Side-chain edits in a minibinder against a Bacillales Hsp90 activator homologue

The starting design was a 66-residue minibinder with three helices, modelled with its first helix lying against the target and the other two supplying contacts alongside. The target was an Activator of Hsp90 ATPase homologue 1/2-like C-terminal domain-containing protein from Bacillales. All structures and outcomes described here were computed, and none was measured in an experiment.

Target sequence: MEHNTIEQEIFIDAPVQKVWEFVSAPAWWVGENGPDHITIDGNRVVAECKYGRFPVLIETTNAPSSIACRWASSYPGEEPKAGNSTLVEFSLTPENGGTQLKVTESGFAHLDAPESDQIRFFEENSEGWSMMLNVIKDRAQ

Starting binder sequence: MLGLFLIIKRDFQRLVEAAEESGLKDPKKFLKLVKKLFKKFDLDSFPEFKEFFTRKAEEVAKKMEQ

The predicted pose of the binder on its target:
């Protein structure tokens, strides 16, 4: 399936630990400096702001190199489960005094939705990640 | 920021759909509704998002002129 996995990367002229601070906090995904309110219960992180809420399940963390999280990106506010969620993984590699940051989001082809919706969700999140990687770069440098 | 982007996109799509269902043909009225949406989400604080949705809103408004 061609529209299953988004993969994008960017070089950031900042130390790995500084980039890690941005990508390892899924609550950052809801706002500029993090959410107004955050709840943590084990591997479940809920970021709330006045515009909505974002439940995220942290599946793995290997600080400062990688983090994998599951979320219902195409159904904002829903609890992640089979059929409504994708897996987001950030990978950070030190490179020439900076950081090569890679993001993947996978599982669009397994969403409980028509193929045309799966493709649309894939394309929407690709646009979002392109903007988000540049924001992370600008903030970390 | 991605989660917030997707919420705004959902609300923007709902605005476009409501305009189509009501038969709105006046691009200036549509753009005023979009400005209300921008104010709801304080998009001046997110210039990347504001630029993206401004471009999309102008595309919709252009189609209304046809």
């Amino acid at each position: 399936m061609e529209h299953n996995t988004i993969e994008q990367e960017i070089f950031i002229d900042a130390p790995v630990q500084k980039v890690w601070e941005f990508v390892s906090a899924p609550a950052w995904w809801v706002g500029e400096n993090g959410p107004d309110h955050i709840t943590i219960d084990g591997n479940r992180v809920v970021a709330e702001c006045k515009y909505g809420r974002f439940p995220v399940l942290i599946e793995t963390t290997n600080a400062p190199s990688s983090i994998a999280c599951r979320w219902a990106s195409s159904y904002p506010g829903e609890e992640p489960k089979a059929g409504n969620s994708t897996l987001v993984e950030f990978s950070l590699t030190p490179e020439n005094g900076g950081t090569q940051l890679k993001v993947t989001e996978s599982g669009f082809a397994h969403l409980d939705a028509p193929e045309s919706d799966q493709i649309r969700f894939f394309e929407e999140n690709s646009e979002g990640w392109s903007m988000m990687l540049n924001v992370i770069k600008d903030r970390a440098q | 920021m991605l989660g917030l982007f997707l919420i705004i996109k959902r609300d923007f799509q709902r605005l476009v759909e409501a305009a189509e269902e009501s038969g709105l043909k006046d691009p200036k009225k549509f753009l005023k509704l979009v400005k209300k949406l921008f104010k709801k989400f304080d998009l001046d604080s997110f210039p990347e998002f504001k630029e993206f949705f401004t471009r999309k809103a102008e595309e919709v408004a252009k189609k209304m002129e046809q």

The backbone of binder M1 and L2 hydrogen-bonded to target W29. Along helix 1, L2 lay against target W71, G128 and W129, F5 against target G128 and M131, and L6 against target W71, S73 and N125, while K9 formed a salt bridge with target E127. Helix 2 placed F41 on target Y51, and helix 3 ran past target E127, M131 and V135. This design was the first reference, meaning the best design so far, on which each round's edits were made and against which they were judged.

Round 1 made the edit F5R, and predicted affinity was far lower. The phenylalanine had covered target G128 and M131, whereas the arginine variant could not be placed reliably. Glycine leaves a shallow hollow on a helix surface, probably a poor place to bury a charge.

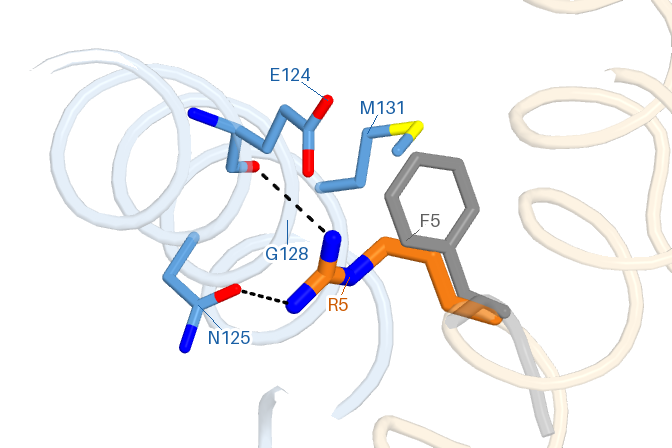
F5R near target G128 and M131, with the old side chain in gray, the new one in orange and target residues in blue. Each close-up shows one of several predicted models, with close polar atoms joined by dashes; a bond that most other predictions lack is treated as absent in the text.

Round 2 combined M1L, F5Y and E48P, leaving predicted affinity about the same. Binder L1 touched target M132 and V135, and P48 retained the contact with V135. Binder Y5 still covered target G128 and M131 and added a hydrogen bond to the backbone of target E124, but binder K9 lost its salt bridge. Gains and losses may have cancelled, and the edits were not kept.

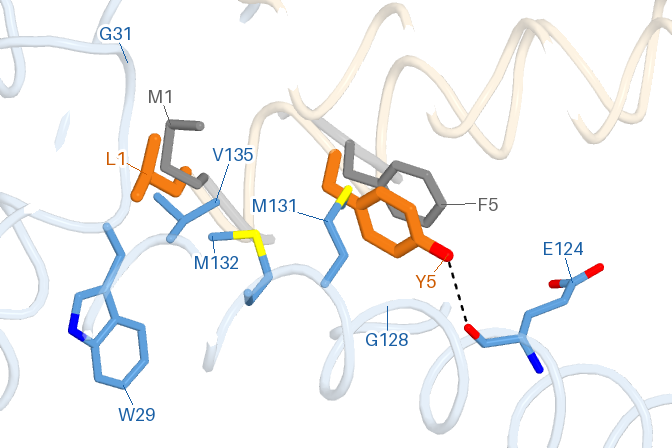
M1L and F5Y near target E124, G128, M131, M132 and V135.

In round 3, K9R, Q13Y and E48P together gave higher predicted affinity. Binder R9 formed a salt bridge with target E124 instead of E127 and hydrogen-bonded to target N125. Where Q13 had only grazed target R120 and E124, Y13 rested on both and hydrogen-bonded to E124. Binder position 48 shifted from target V135 to M131. No single edit could be credited, and all three entered the new reference.

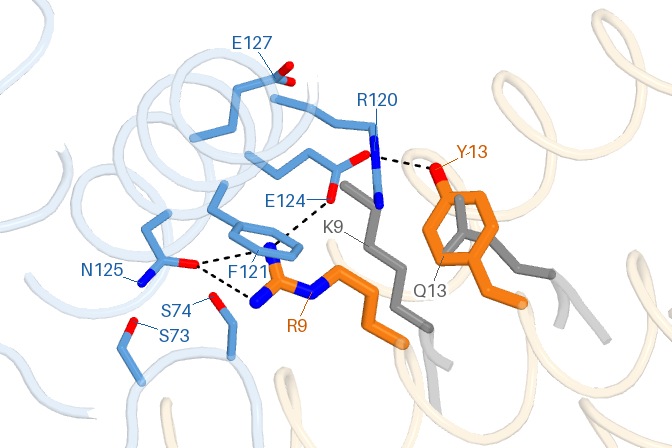
K9R and Q13Y near target R120, E124, N125 and E127.

Round 4 tried F41I, for which predicted affinity was lower. Binder F41 had lain against target Y51, while I41 made only a backbone hydrogen bond to it. A short branched side chain probably could not replace the contact between aromatic rings, and F41 stayed.

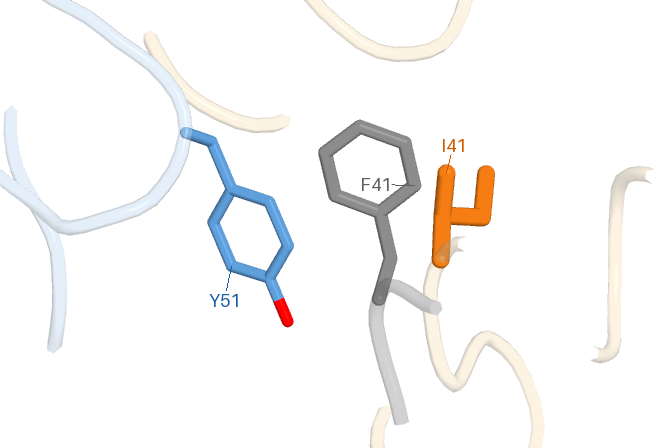
F41I beside target Y51.

With G3R, I7Y and F41G in round 5, predicted affinity was lower. Binder R3 exchanged a backbone hydrogen bond to target W29 for contacts with target V30 and G31 and a salt bridge to target D36. Binder Y7 stayed on target Y51 and P76 and added a hydrogen bond to the backbone of target R53. However, G41 had no side chain to lay on target Y51, and binder M1 and L4 lost backbone bonds. The missing ring echoed round 4, though any of the edits could have contributed.

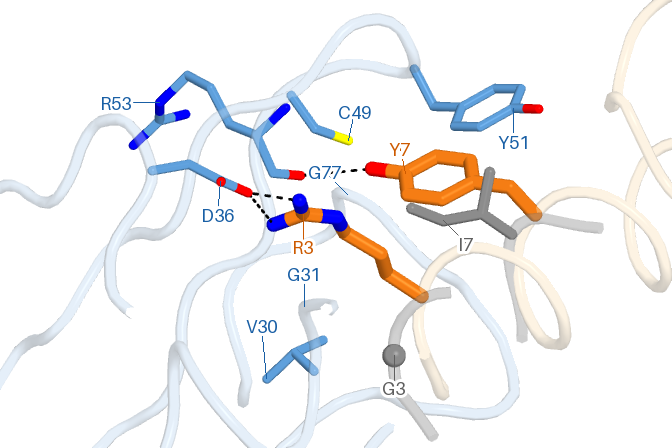
G3R and I7Y near target V30, G31, D36, Y51 and R53.

Round 6 introduced K56Y and gave lower predicted affinity. In the reference, this helix 3 lysine formed a salt bridge with target E124. Tyrosine scarcely reached that glutamate, and binder F52 lost contact with it too. Removing a positive charge opposite an acidic patch was the likely cost.

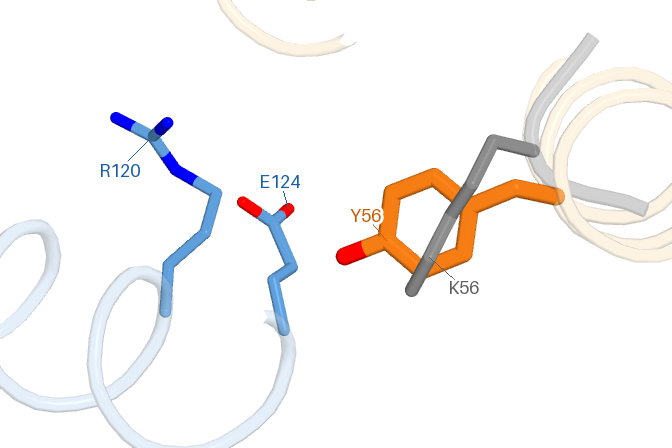
K56Y near target R120 and E124.

Round 7 made K56H, and predicted affinity again came out lower. Histidine, shorter than lysine and mostly uncharged at neutral pH, only brushed target E124. Backbone bonding to target W29 also shifted, but the shared loss of the salt bridge offered the simplest reading of both K56 edits. The lysine was retained.

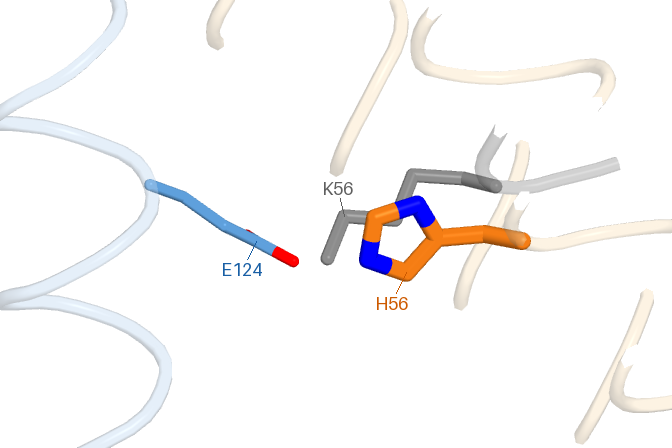
K56H beside target E124.

After Y13M in round 8, predicted affinity was essentially unchanged. Methionine gave up the tyrosine's contact with target R120 and its hydrogen bond to target E124, while binder M1 gained a contact with target V135. Either the tyrosine contributed little or small adjustments elsewhere made up for it. The reference kept Y13.

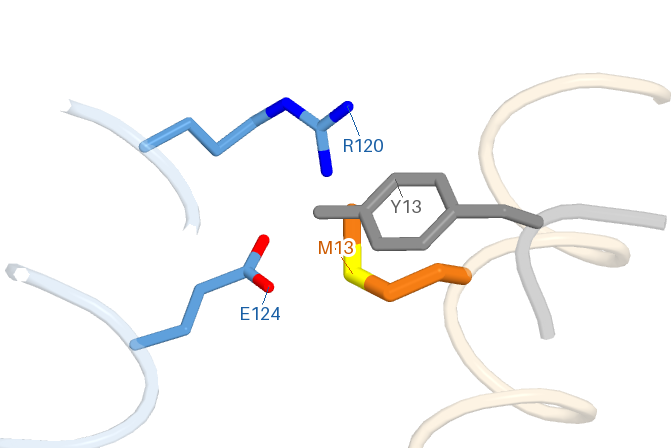
Y13M near target R120 and E124.

Round 9, F52Y, left predicted affinity about level with the reference. Binder F52 had touched target E124 and E127, and Y52 remained on E127 with no hydrogen bond to the target from its hydroxyl. The site appeared to accept either ring, and the edit was not carried forward.

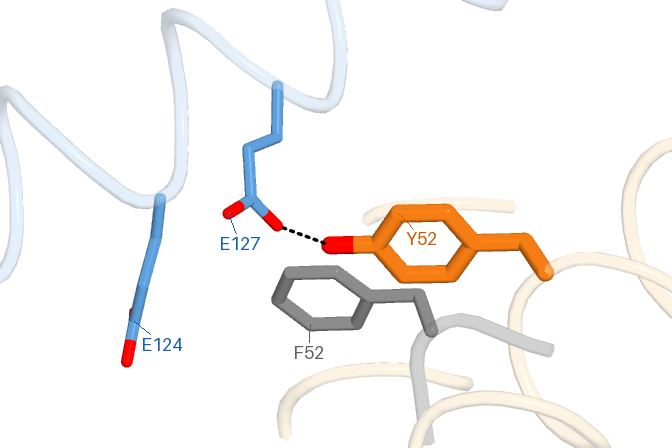
F52Y near target E124 and E127.

Round 10 brought together M1Y, L2N and P48V, and predicted affinity was much lower. No dependable binding arrangement emerged. Binder L2 had nestled among target W71, G128, W129 and M132, so a polar asparagine in that nonpolar pocket was a plausible cause. Its effect could not be separated from those of the other edits.

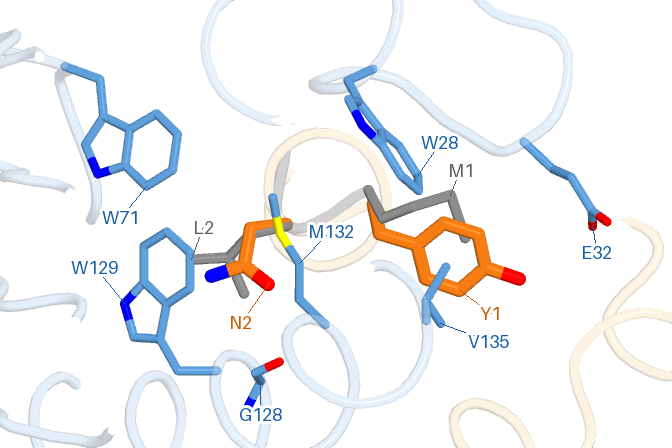
M1Y and L2N near target W28, W71, G128, W129 and M132.

Round 11 made the edit Y13R, and predicted affinity was far higher. Binder R13 replaced the tyrosine's hydrogen bond to target E124 with a salt bridge, and it stayed against target R120 despite their like charges. Backbone bonds also rearranged, with binder M1 and G3 now pairing with target V30. Since neutral tyrosine and methionine had fared alike, the added charge probably made the difference. This variant became the reference.

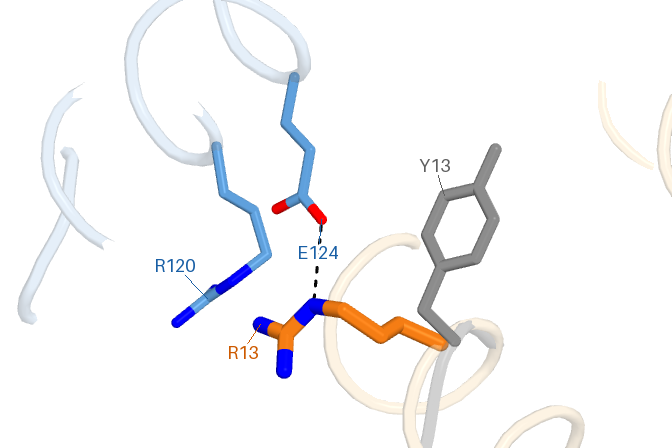
Y13R near target R120 and E124, with the old binder laid onto the new pose.

For F5L in round 12, predicted affinity was far lower. Binder F5 had spanned target E127, G128 and M131, whereas leucine left E127 and touched target M132. Binder L2 also came away from target G128, and binder L6 from target N125. Hydrophobicity alone seemed insufficient here, perhaps because a flat ring helped seat the neighbouring residues as well.

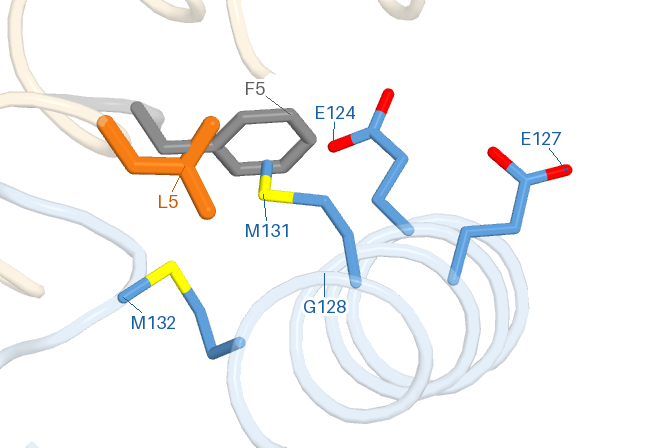
F5L near target E127, G128, M131 and M132.

Round 13 combined M1F, F5P and P48I, giving much lower predicted affinity. The modelled complex was too uncertain for its contacts to be read. Proline removed the ring over target G128 and, lacking an amide hydrogen, may have disturbed helix 1, although the other edits could also have done harm.

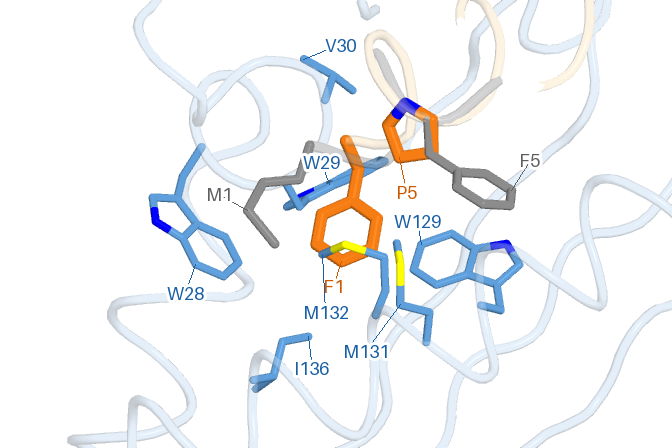
M1F and F5P near target W28, W29, M131 and M132, with the variant laid onto the earlier design's pose.

In round 14, R9E gave lower predicted affinity. Binder R9 had formed salt bridges with target E124 and E127. Glutamate still touched E124 but put a negative charge next to both acids. With no other contacts changing, the switch from attraction to repulsion was the natural inference.

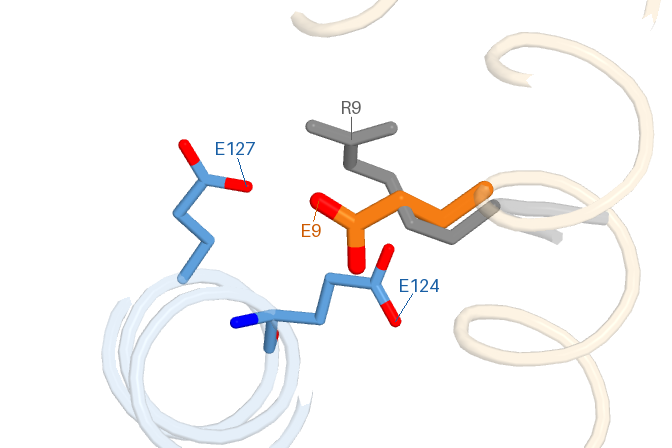
R9E near target E124 and E127.

Round 15 tried F5I, and predicted affinity was far lower than for the reference. Isoleucine held on to target M131 but lost target E127 and G128, and binder L2 and L6 shed the same contacts as in round 12. The similar behaviour of both aliphatic replacements strengthened the case for an aromatic ring, and F5 stayed.

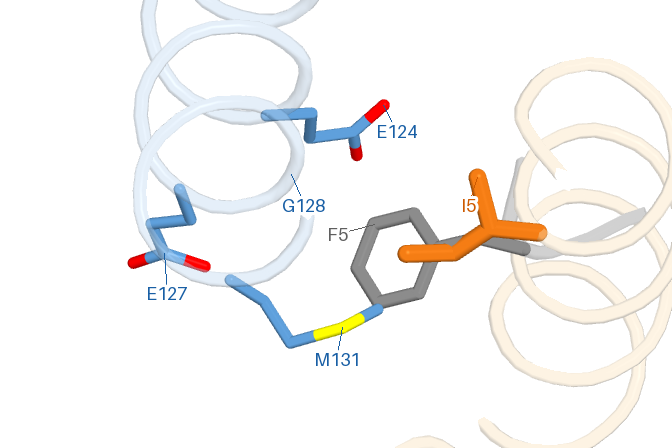
F5I near target E127, G128 and M131.

With P48E in round 16, predicted affinity hardly moved. The restored glutamate touched target M131 and V135 just as proline had, suggesting that the gain in round 3 owed more to the edits at binder positions 9 and 13. The reference kept P48.

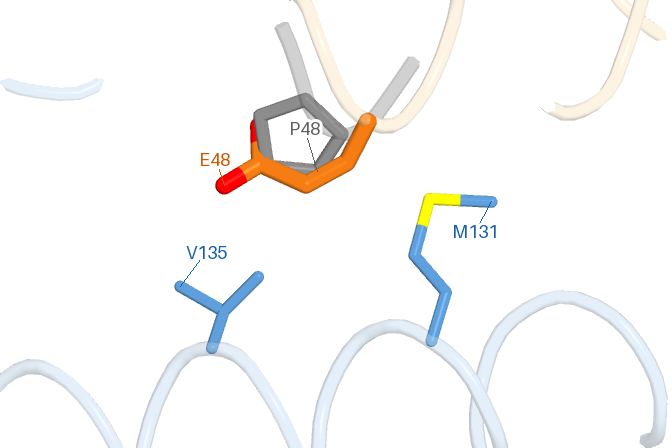
P48E near target M131 and V135.

Round 17 introduced M1L, L6Q and F46T, and predicted affinity was much lower. Binder L1 lost the backbone bonds to target W29 and V30 and moved against target R139. Binder Q6 kept target W71 but lost target S73 and N125. Binder position 46 went from a glancing contact to none that persisted. The damage probably lay near the binder's N-terminus, but it could not be assigned to one edit.

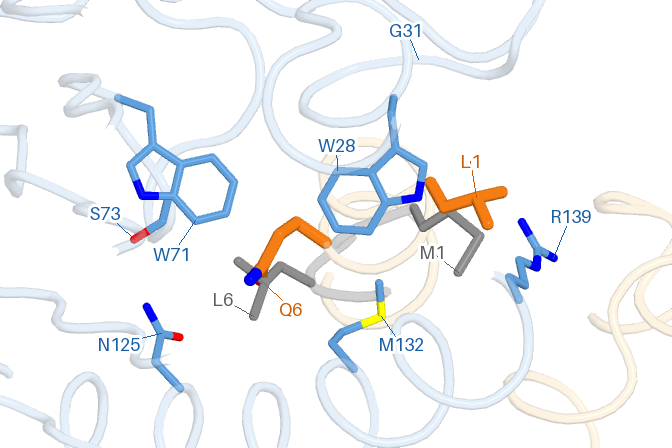
M1L and L6Q near target W28, W71, S73, N125 and R139.

Round 18 made F49L, for which predicted affinity was higher. Both side chains lay against target M131, and the only added contact was between binder M1 and that same methionine. The smaller leucine may have made room, but the contacts did not clearly explain the gain. L49 was carried into the reference.

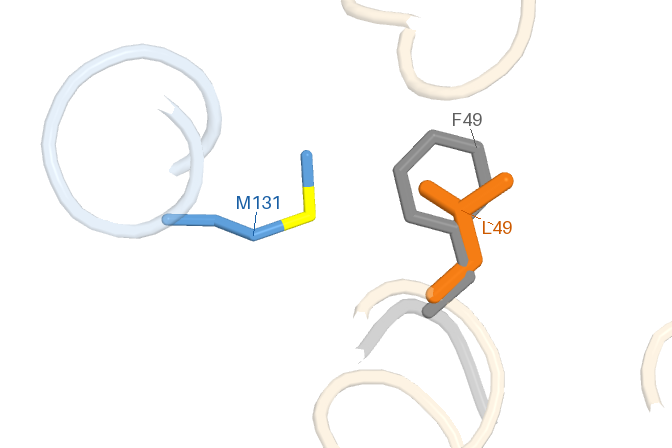
F49L beside target M131.

In round 19, F52N gave far lower predicted affinity. Asparagine hydrogen-bonded to target E127 where the ring had rested against it, and binder L6 lost contact with target N125. As tyrosine had been tolerated, the position probably needed a broad packing surface that a small polar group could not supply. F52 was retained.

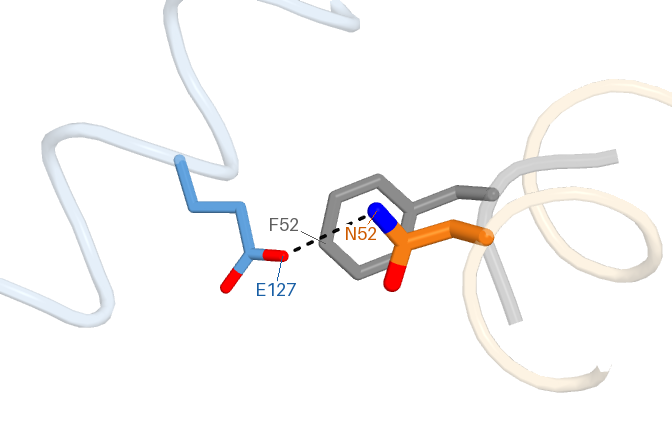
F52N beside target E127.

The best design of the series was the reference from round 18, which differed from the start by K9R, Q13R, E48P and F49L. Its predicted affinity was far higher than that of the starting design, and its interface was modelled with confidence.

Final binder sequence: MLGLFLIIRRDFRRLVEAAEESGLKDPKKFLKLVKKLFKKFDLDSFPPLKEFFTRKAEEVAKKMEQ

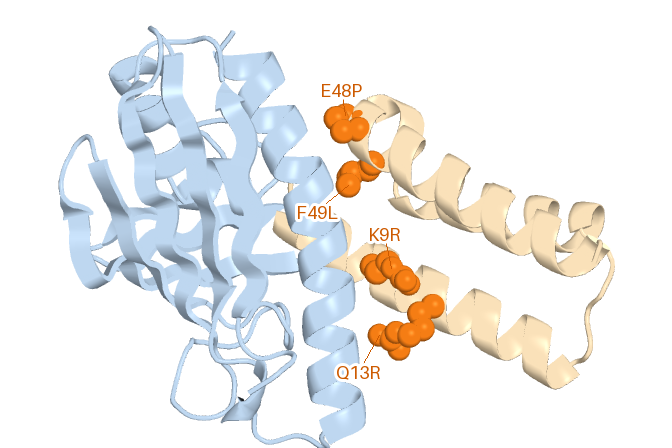
The final complex, with the target in pale blue, the binder in pale orange and the side chains that differ from the start as orange spheres.

Overall, the predictions favored a hydrophobic face on helix 1, centred on an aromatic ring at binder position 5 over target G128 and M131. Phenylalanine served there, and tyrosine appeared tolerable in combination with other edits. Binder L2 and L6 lay against target W71, while the binder's N-terminal backbone paired with target W28 to G31, although the evidence for keeping these features came from combined edits. Around that core, the predictions favored phenylalanine at binder position 41 against target Y51, an aromatic ring at 52 against target E127, and leucine over phenylalanine at 49 beside target M131. Binder position 48 accepted proline or glutamate.

Opposite the acidic pair of target E124 and E127, the predictions favored long, positively charged side chains, namely arginine at binder positions 9 and 13 and lysine at 56. They argued against acidic or neutral replacements in that cluster, an aliphatic or charged residue at position 5, and giving up the ring at 41 or 52, even in exchange for a hydrogen bond.